Shaping a nanobody against a DUF433 protein

The target is a DUF433 domain-containing protein from Candidatus Sulfopaludibacter sp. SbA4. Its site lies along a helical stretch where small hydrophobic residues sit among acidic ones, near the N-terminal loop.

Target sequence: MIEMPTDPCIEIRNQGYYLAGSRISLDSVAYALKRGQTVEEILEDFPVIENRQRLEGAIAFIQAHPVEVDAYLAEQAERYEELRKQNPPSPELLERIRRYRESKGLKSA

Starting nanobody: DVQLVESGGGLVQPGGSLRLSCAASESIAGSYYMAWYRQGPGEQRELVAVILKDGSTSYADSVKGRFTISRDNAKNMVYLLMSNLRPEDTAVYYCNRGSRSPWGQGTQVTVSS

Predicted structure:
Amino acid sequence: MIEMPTDPCIEIRNQGYYLAGSRISLDSVAYALKRGQTVEEILEDFPVIENRQRLEGAIAFIQAHPVEVDAYLAEQAERYEELRKQNPPSPELLERIRRYRESKGLKSA
Amino acid sequence: DVQLVESGGGLVQPGGSLRLSCAASESIAGSYYMAWYRQGPGEQRELVAVILKDGSTSYADSVKGRFTISRDNAKNMVYLLMSNLRPEDTAVYYCNRGSRSPWGQGTQVTVSS
Repeated sequence: MIEMPTDPCIEIRNQGYYLAGSRISLDSVAYALKRGQTVEEILEDFPVIENRQRLEGAIAFIQAHPVEVDAYLAEQAERYEELRKQNPPSPELLERIRRYRESKGLKSA
Repeated sequence: DVQLVESGGGLVQPGGSLRLSCAASESIAGSYYMAWYRQGPGEQRELVAVILKDGSTSYADSVKGRFTISRDNAKNMVYLLMSNLRPEDTAVYYCNRGSRSPWGQGTQVTVSS
């Protein structure tokens, strides 16, 4: 995992960065910013944040460290994909999905 | 693991330019990002530039506007075009393809004061 500077608005848990005192990931806020969302829009989408000052501090952190945050997000995406490959759906689950799609007339692209 | 070989460093005067190259031993097309780091005398290695899989780039403030990272997936190459070089850019430069990539030998860039 990319090691980033410390900041009071950010904490490390479970191999990831989070808004301090919250279960909202740094990833969620960073991607919201990449989509062009404002502070108000982020607060509306993640009402559990509650603390506007903490959110603004996390945004300032992201904007101050763009190269580190981009590398971190890419590494998180890579880790998620690796975990998915190591833990594929069981054959029973895949068969249920196949039967469900057939019963609804859905086709894979 | 992928082997990465940096080249293109050298001695330049302040205000000069260099293009660094990074040759990968395996395909980099699937890499989530490629990066350039540098390590100055007595300093820790620092991240200076990133290019993501979608081609978007980001840079450390110290090099923004002067350095350009790019990649050529067909040739398995990553580049760092450095312009308007300063003495503080003097360092060994390394490329990297994310977590678990081994470090190469690097390429020395020296900007004379």

Numbering runs sequentially along each chain and follows no antibody scheme. Initially, binder Y32 and Y33, in the first binding loop (CDR1), cover the target helix between A71 and E78. Binder L47 in the framework and V50, L52 and S58 in CDR2 meet the target between P66 and D70, while the backbone of S99 in CDR3 hydrogen-bonds to target E75.

Each mutant carries substitutions in the binder and is made from, and compared with, the incumbent, the best design so far. All structures and binding effects here come from computation, not measurement.

How does Y32→A/L52→Y look for binding? Result: Poor; predicted binding deteriorates sharply. Alanine keeps target A74 and E78 but gives up A77. The new tyrosine extends from target D70 to A71 and A74, hydrogen-bonding to the A71 backbone. The nanobody shifts, gaining contacts with the target's N-terminus but losing the bond from binder S58 to target D70. This mixed exchange does not readily explain so large a drop.

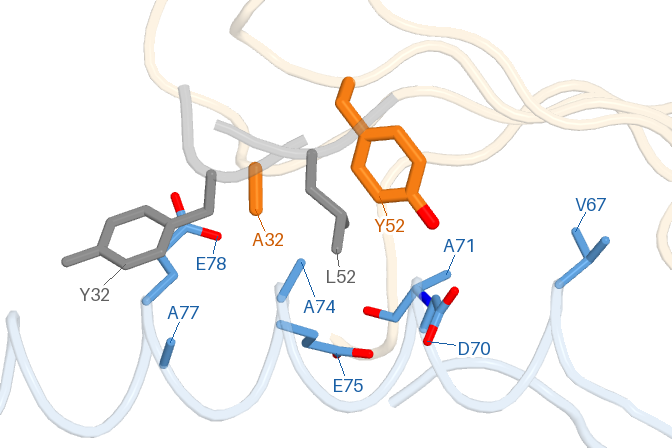
Y32→A/L52→Y near target D70, A71, A74 and E78, with old side chains gray, new ones orange and target residues blue. Throughout, dashed lines are the polar contacts of just the one model drawn; some don't hold up in repeat predictions, and the text doesn't count them.

Up, down, or flat: binding after Y32→D/Y59→K/S99→R? Result: Far down in the prediction. The mutant has no reliable placement on the target. Binder Y32 lies against target A74, A77 and E78, so an aspartate there may be repelled by the acidic surface, though the other substitutions could also contribute.

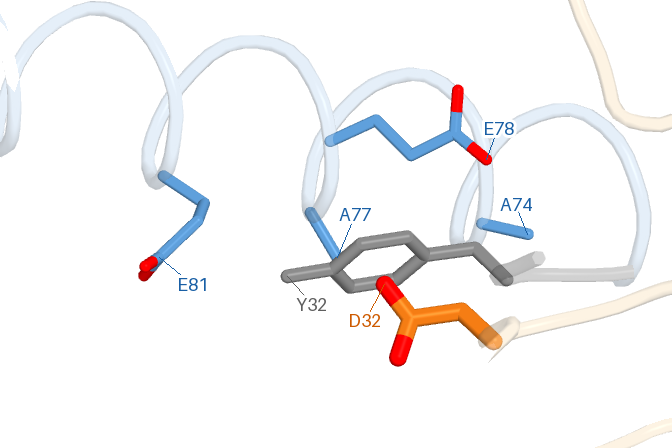
Y32→D beside target A74, A77, E78 and E81.

Does the S31→Y/S99→W mutant lose affinity for the target? Result: No, it gains predicted affinity and becomes the incumbent. Binder position 31 makes no lasting contact before or after. At 99, a backbone hydrogen bond to target E75 gives way to tryptophan resting against that glutamate. The broad ring plausibly buries more surface, although neither substitution is tested alone.

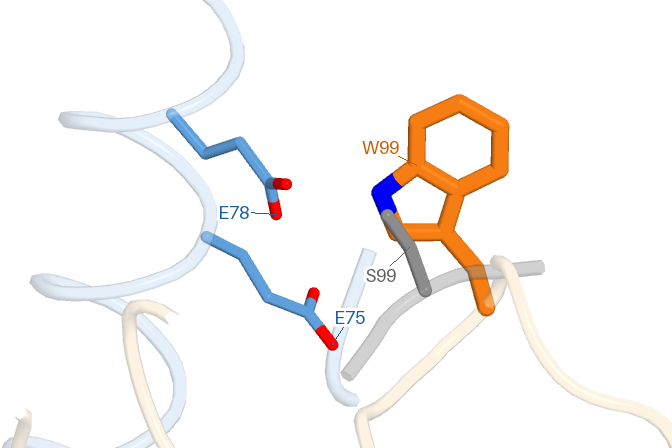
S99→W beside target E75 and E78.

How does Y32→R/Y33→K/L52→I look for binding? Result: Poor; modelled binding deteriorates greatly. No dependable complex emerges. Positive charges might seem suited to an acidic helix, but the replaced tyrosines cover target A71, A74 and A77, and these alanines offer a charge no partner.

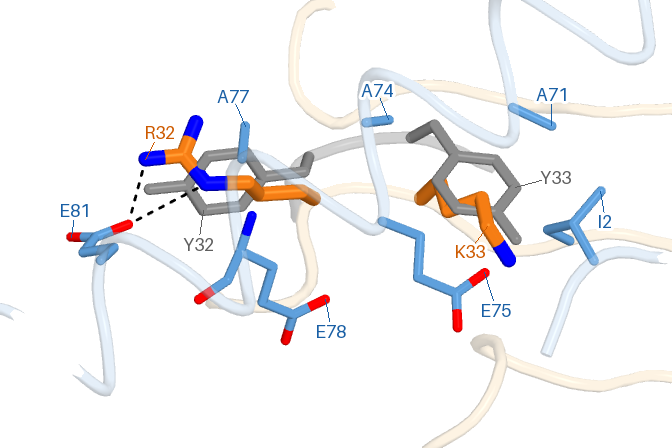
Y32→R/Y33→K near target A71, A74, E75 and E78.

Is binding up, down, or flat after G30→N/Y32→K? Result: Up, as computed, and both substitutions carry forward. Binder position 30 stays off the interface, and lysine keeps only target A74 of the tyrosine's three partners. The nanobody repositions: its Y33 and Y37 now hydrogen-bond to the backbones of target I2 and E3, respectively. The gain may come from this hold on the N-terminal loop more than from lysine's own contact.

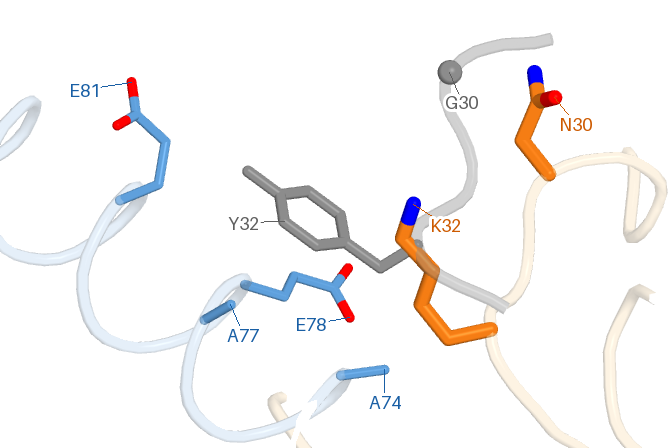
G30→N/Y32→K with target A74, A77, E78 and E81.

Does the K32→A/Y33→L mutant lose affinity? Result: Yes, much predicted affinity is lost. Binder position 32 moves from target A74 to E78. Leucine still touches target I2, A71 and E75 but lacks the tyrosine's hydrogen bonds to I2 and E75. Binder L47 and V50 also leave target I2, so a looser hold on the loop may contribute.

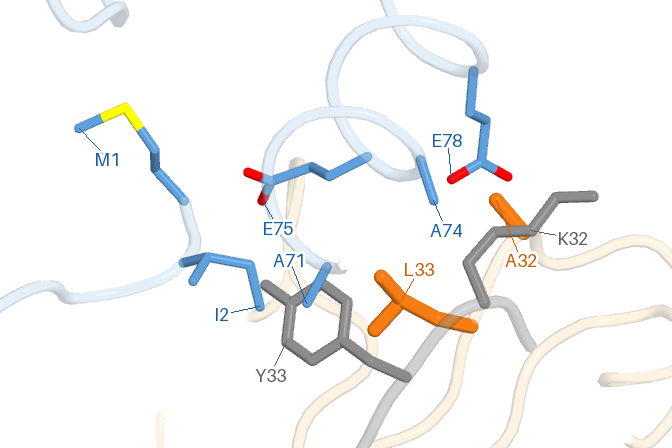
K32→A/Y33→L near target I2, A71, A74, E75 and E78.

How does Y33→L/L52→Y look for binding? Result: Unremarkable, with predicted binding about unchanged, so the incumbent stays. Leucine at 33 retains only target A71. Tyrosine at 52 trades target V67 for A74 and hydrogen-bonds to the A71 backbone, perhaps offsetting the bonds lost at 33.

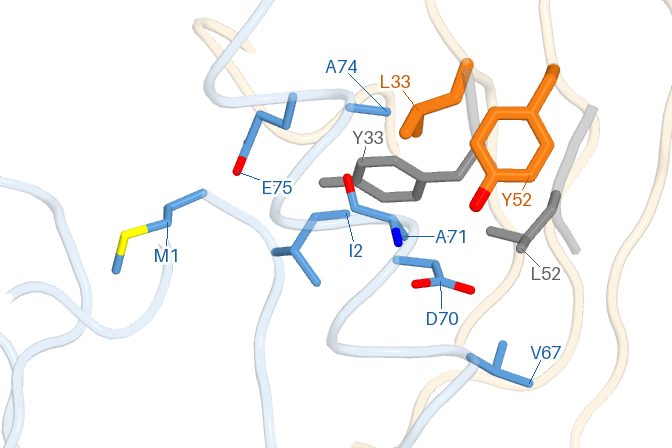
Y33→L/L52→Y near target I2, V67, A71 and A74.

Up, down, or flat: binding after K32→A/Y33→L/L52→Y? Result: Up in the model, making this the incumbent. Binder A32 lies against target E78 and bonds to it through its own backbone. Binder L33 touches target I2 and A71, while binder Y52 covers target A71 and A74 and hydrogen-bonds to the A71 backbone.

The two preceding mutants make useful comparisons: omit L52→Y and predicted binding is far worse; omit K32→A and the gain disappears. Both therefore help in this combination. Yet A32 and Y52 together fare badly in the starting design, so their value appears to depend on the residues around them.

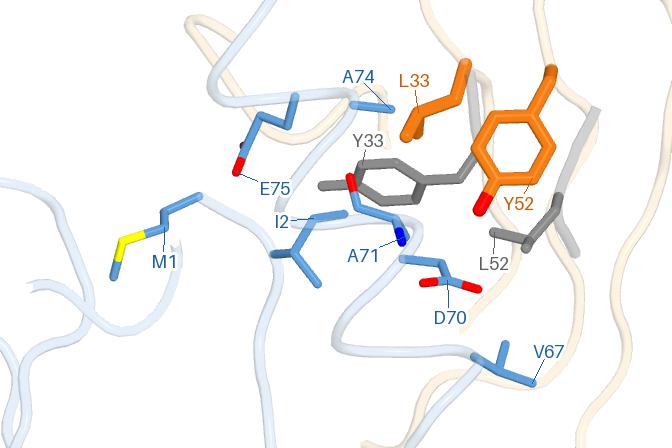
Y33→L/L52→Y among target I2, D70, A71, A74 and E75.

Does the Y31→K/W99→K mutant lose affinity? Result: Yes, the expected loss is large. Binder position 31 only grazes target E78 either way. In the incumbent, W99 spreads across target E75, R79 and E82, whereas lysine merely brushes M1 and E75. The salt bridge from binder R97 to target E78 also goes. A complementary charge seems a poor replacement for the ring's surface.

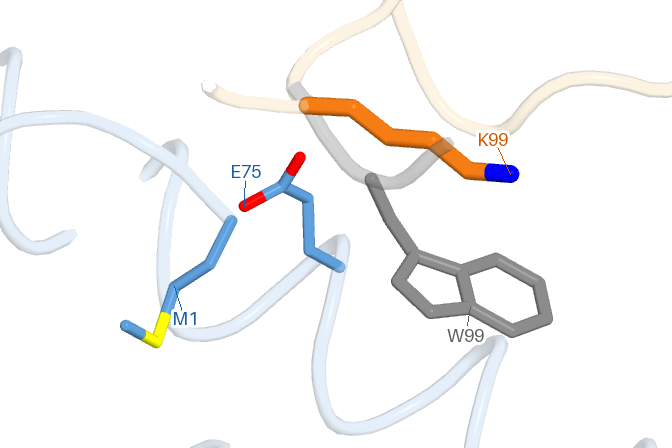
W99→K near target M1 and E75, with the old binder laid onto the new pose.

How does Y59→F/G98→P look for binding? Result: Poor; computed binding deteriorates. Either ring at 59 only skims target V67. Binder G98 shares a backbone hydrogen bond with target M1, which disappears with proline, a rigid residue lacking an amide hydrogen. Binder Y37 and R45 also lose their polar links to target E3, apparently outweighing the new packing by binder L33 and W99.

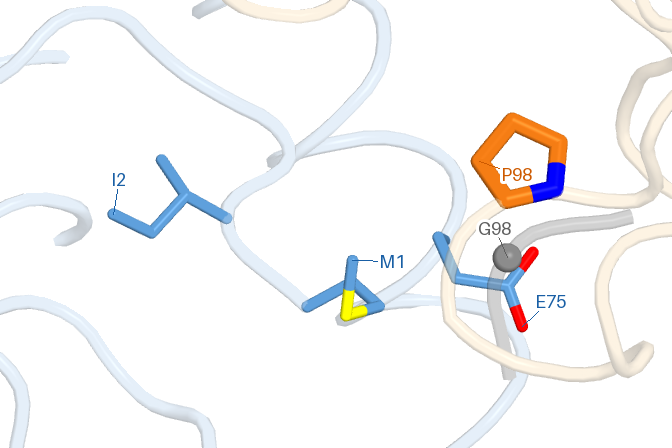
G98→P beside target M1, I2 and E75.

Is binding up, down, or flat after L33→Y/G98→I? Result: Steeply down, by prediction. The model cannot settle on a bound arrangement. Both substitutions add bulk where the incumbent meets target M1 and I2, so crowding is plausible. Tyrosine at 33 fits earlier incumbents, however, so it is not inherently unsuitable.

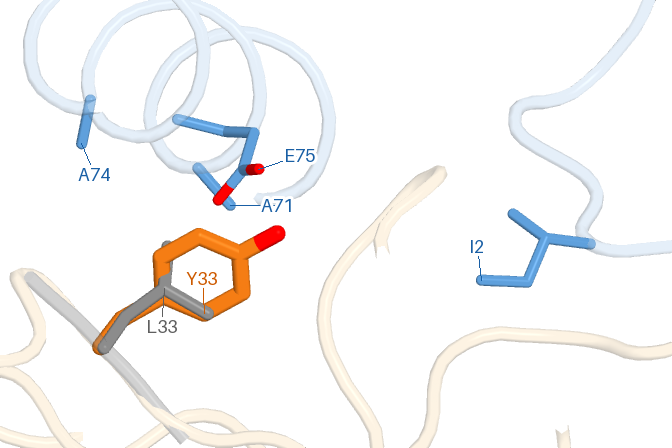
L33→Y beside target I2, A71, A74 and E75.

Does the L33→M/Y52→L mutant lose affinity? Result: Yes, modelled affinity falls heavily. Methionine exchanges target I2 for A74. Leucine, lacking tyrosine's reach and hydroxyl, loses the bond to target A71 and sits against D70. The nanobody shifts, and its Y37 and R45 lose their polar links to target E3, suggesting that fit on the helix and hold on the loop are coupled.

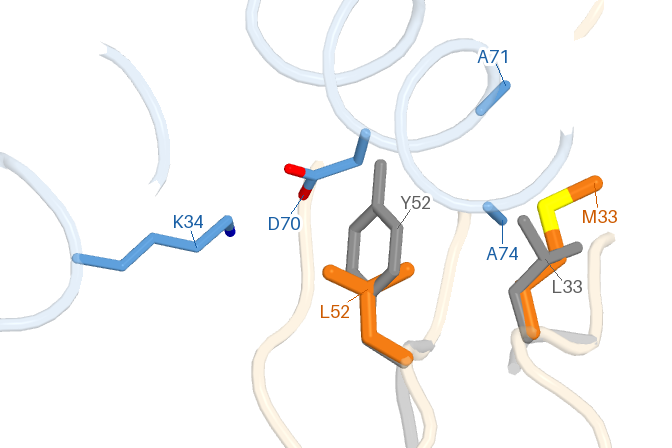
L33→M/Y52→L near target D70, A71 and A74, with the old binder laid onto the new pose.

How does L33→D/Y52→F look for binding? Result: Poor; binding is predicted to deteriorate severely. Without a trustworthy pose, reasons must be inferred from the incumbent. Aspartate would put a charge against nonpolar target I2 and A71, close to acidic E75, and phenylalanine lacks the hydroxyl needed to bond to the A71 backbone.

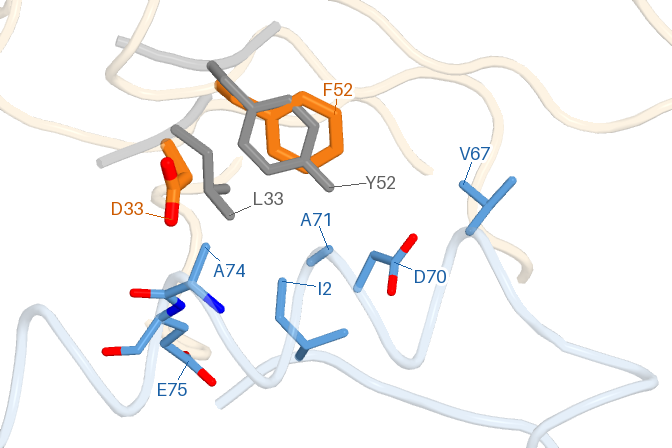
L33→D/Y52→F near target I2, A71, A74 and E75, with the mutant laid onto the earlier design's pose.

Up, down, or flat: binding after L33→F/G98→L? Result: Far down, as computed. No convincing placement is found. Both new residues are hydrophobic, but they may be too large for the space beside target M1, I2 and A71. Glycine may also allow a backbone shape that leucine resists.

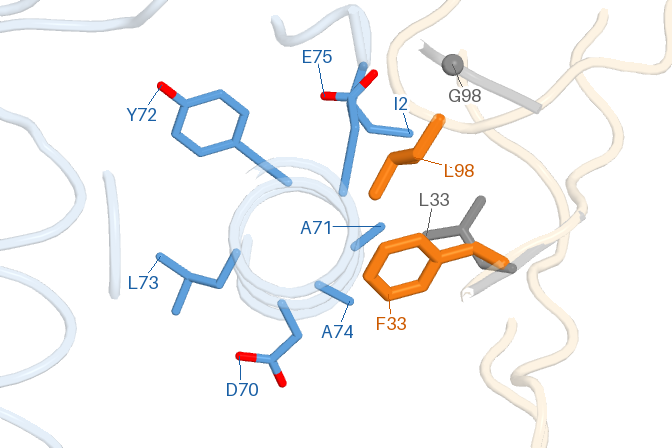
L33→F/G98→L near target I2, A71, Y72 and E75, with the mutant laid onto the earlier design's pose.

Does the A32→Y/W99→S mutant lose affinity? Result: Yes, a great deal, according to the prediction. Tyrosine still touches target E78, but the backbone hydrogen bond is gone. Serine gives up the tryptophan's contacts with target E75, R79 and E82, probably a major cost. Binder Y52 and W103 also lose their hydrogen bonds to target A71 and E3, respectively.

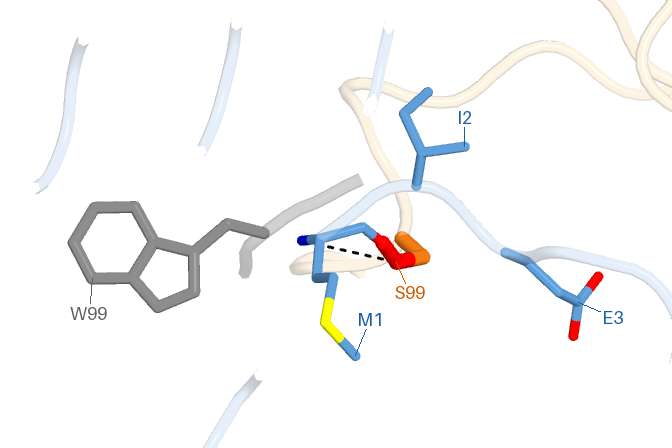
W99→S near target M1, I2 and E3, with the old binder laid onto the new pose.

How does Y31→W/L33→T look for binding? Result: Poor; expected binding deteriorates. The larger ring at 31 still scarcely reaches target E78. Threonine, shorter and more polar than leucine, loses target I2 and only brushes A71 and A74, probably leaving that patch underfilled. Binder W103 also loses its hydrogen bond to target E3.

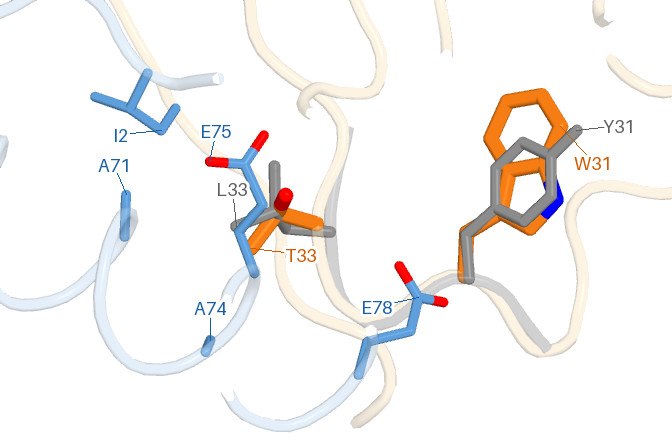
Y31→W/L33→T with target I2, A71, A74 and E78.

The best design overall is G30→N/S31→Y/Y32→A/Y33→L/L52→Y/S99→W. It is predicted to bind far better than the starting nanobody, and its interface is modelled with confidence.

Final sequence: DVQLVESGGGLVQPGGSLRLSCAASESIANYALMAWYRQGPGEQRELVAVIYKDGSTSYADSVKGRFTISRDNAKNMVYLLMSNLRPEDTAVYYCNRGWRSPWGQGTQVTVSS

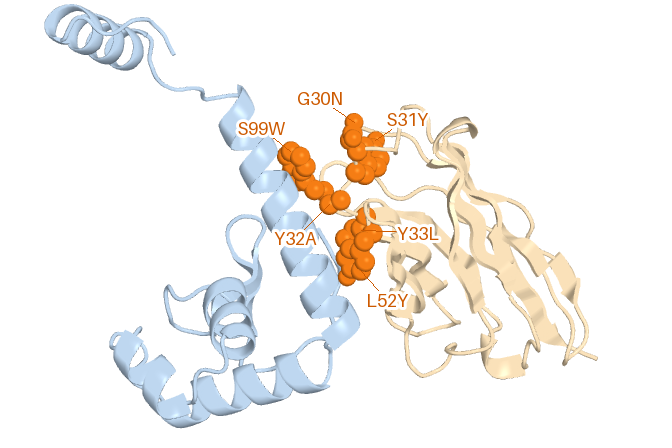
The whole final complex, with the target pale blue, the binder pale orange and side chains that differ from the start as orange spheres.

The predictions favor a binder that holds both the target's helix and its N-terminal loop. On the helix, they favor a combination of small alanine at binder position 32 beside target E78, medium-sized hydrophobic leucine at 33 between target I2 and A71, and tyrosine at 52 bonding to the target A71 backbone. At binder position 99 they favor a broad tryptophan across target E75, R79 and E82. Binder L47, V50 and S58 add packing, and R97 pairs with target E78.

On the loop, the favored binder keeps G98 against the backbone of target M1 and surrounds target E3 with its framework residues Y37, R45 and W103. Binder positions 30 and 31 make little direct contact.

Because substitutions come in groups, the warnings are inferences. The predictions discourage charged or short polar residues at binder position 33, replacing G98, and removing the tyrosine at 52 or tryptophan at 99 from this combination. They also discourage giving up close packing for positive charge simply because the target is acidic.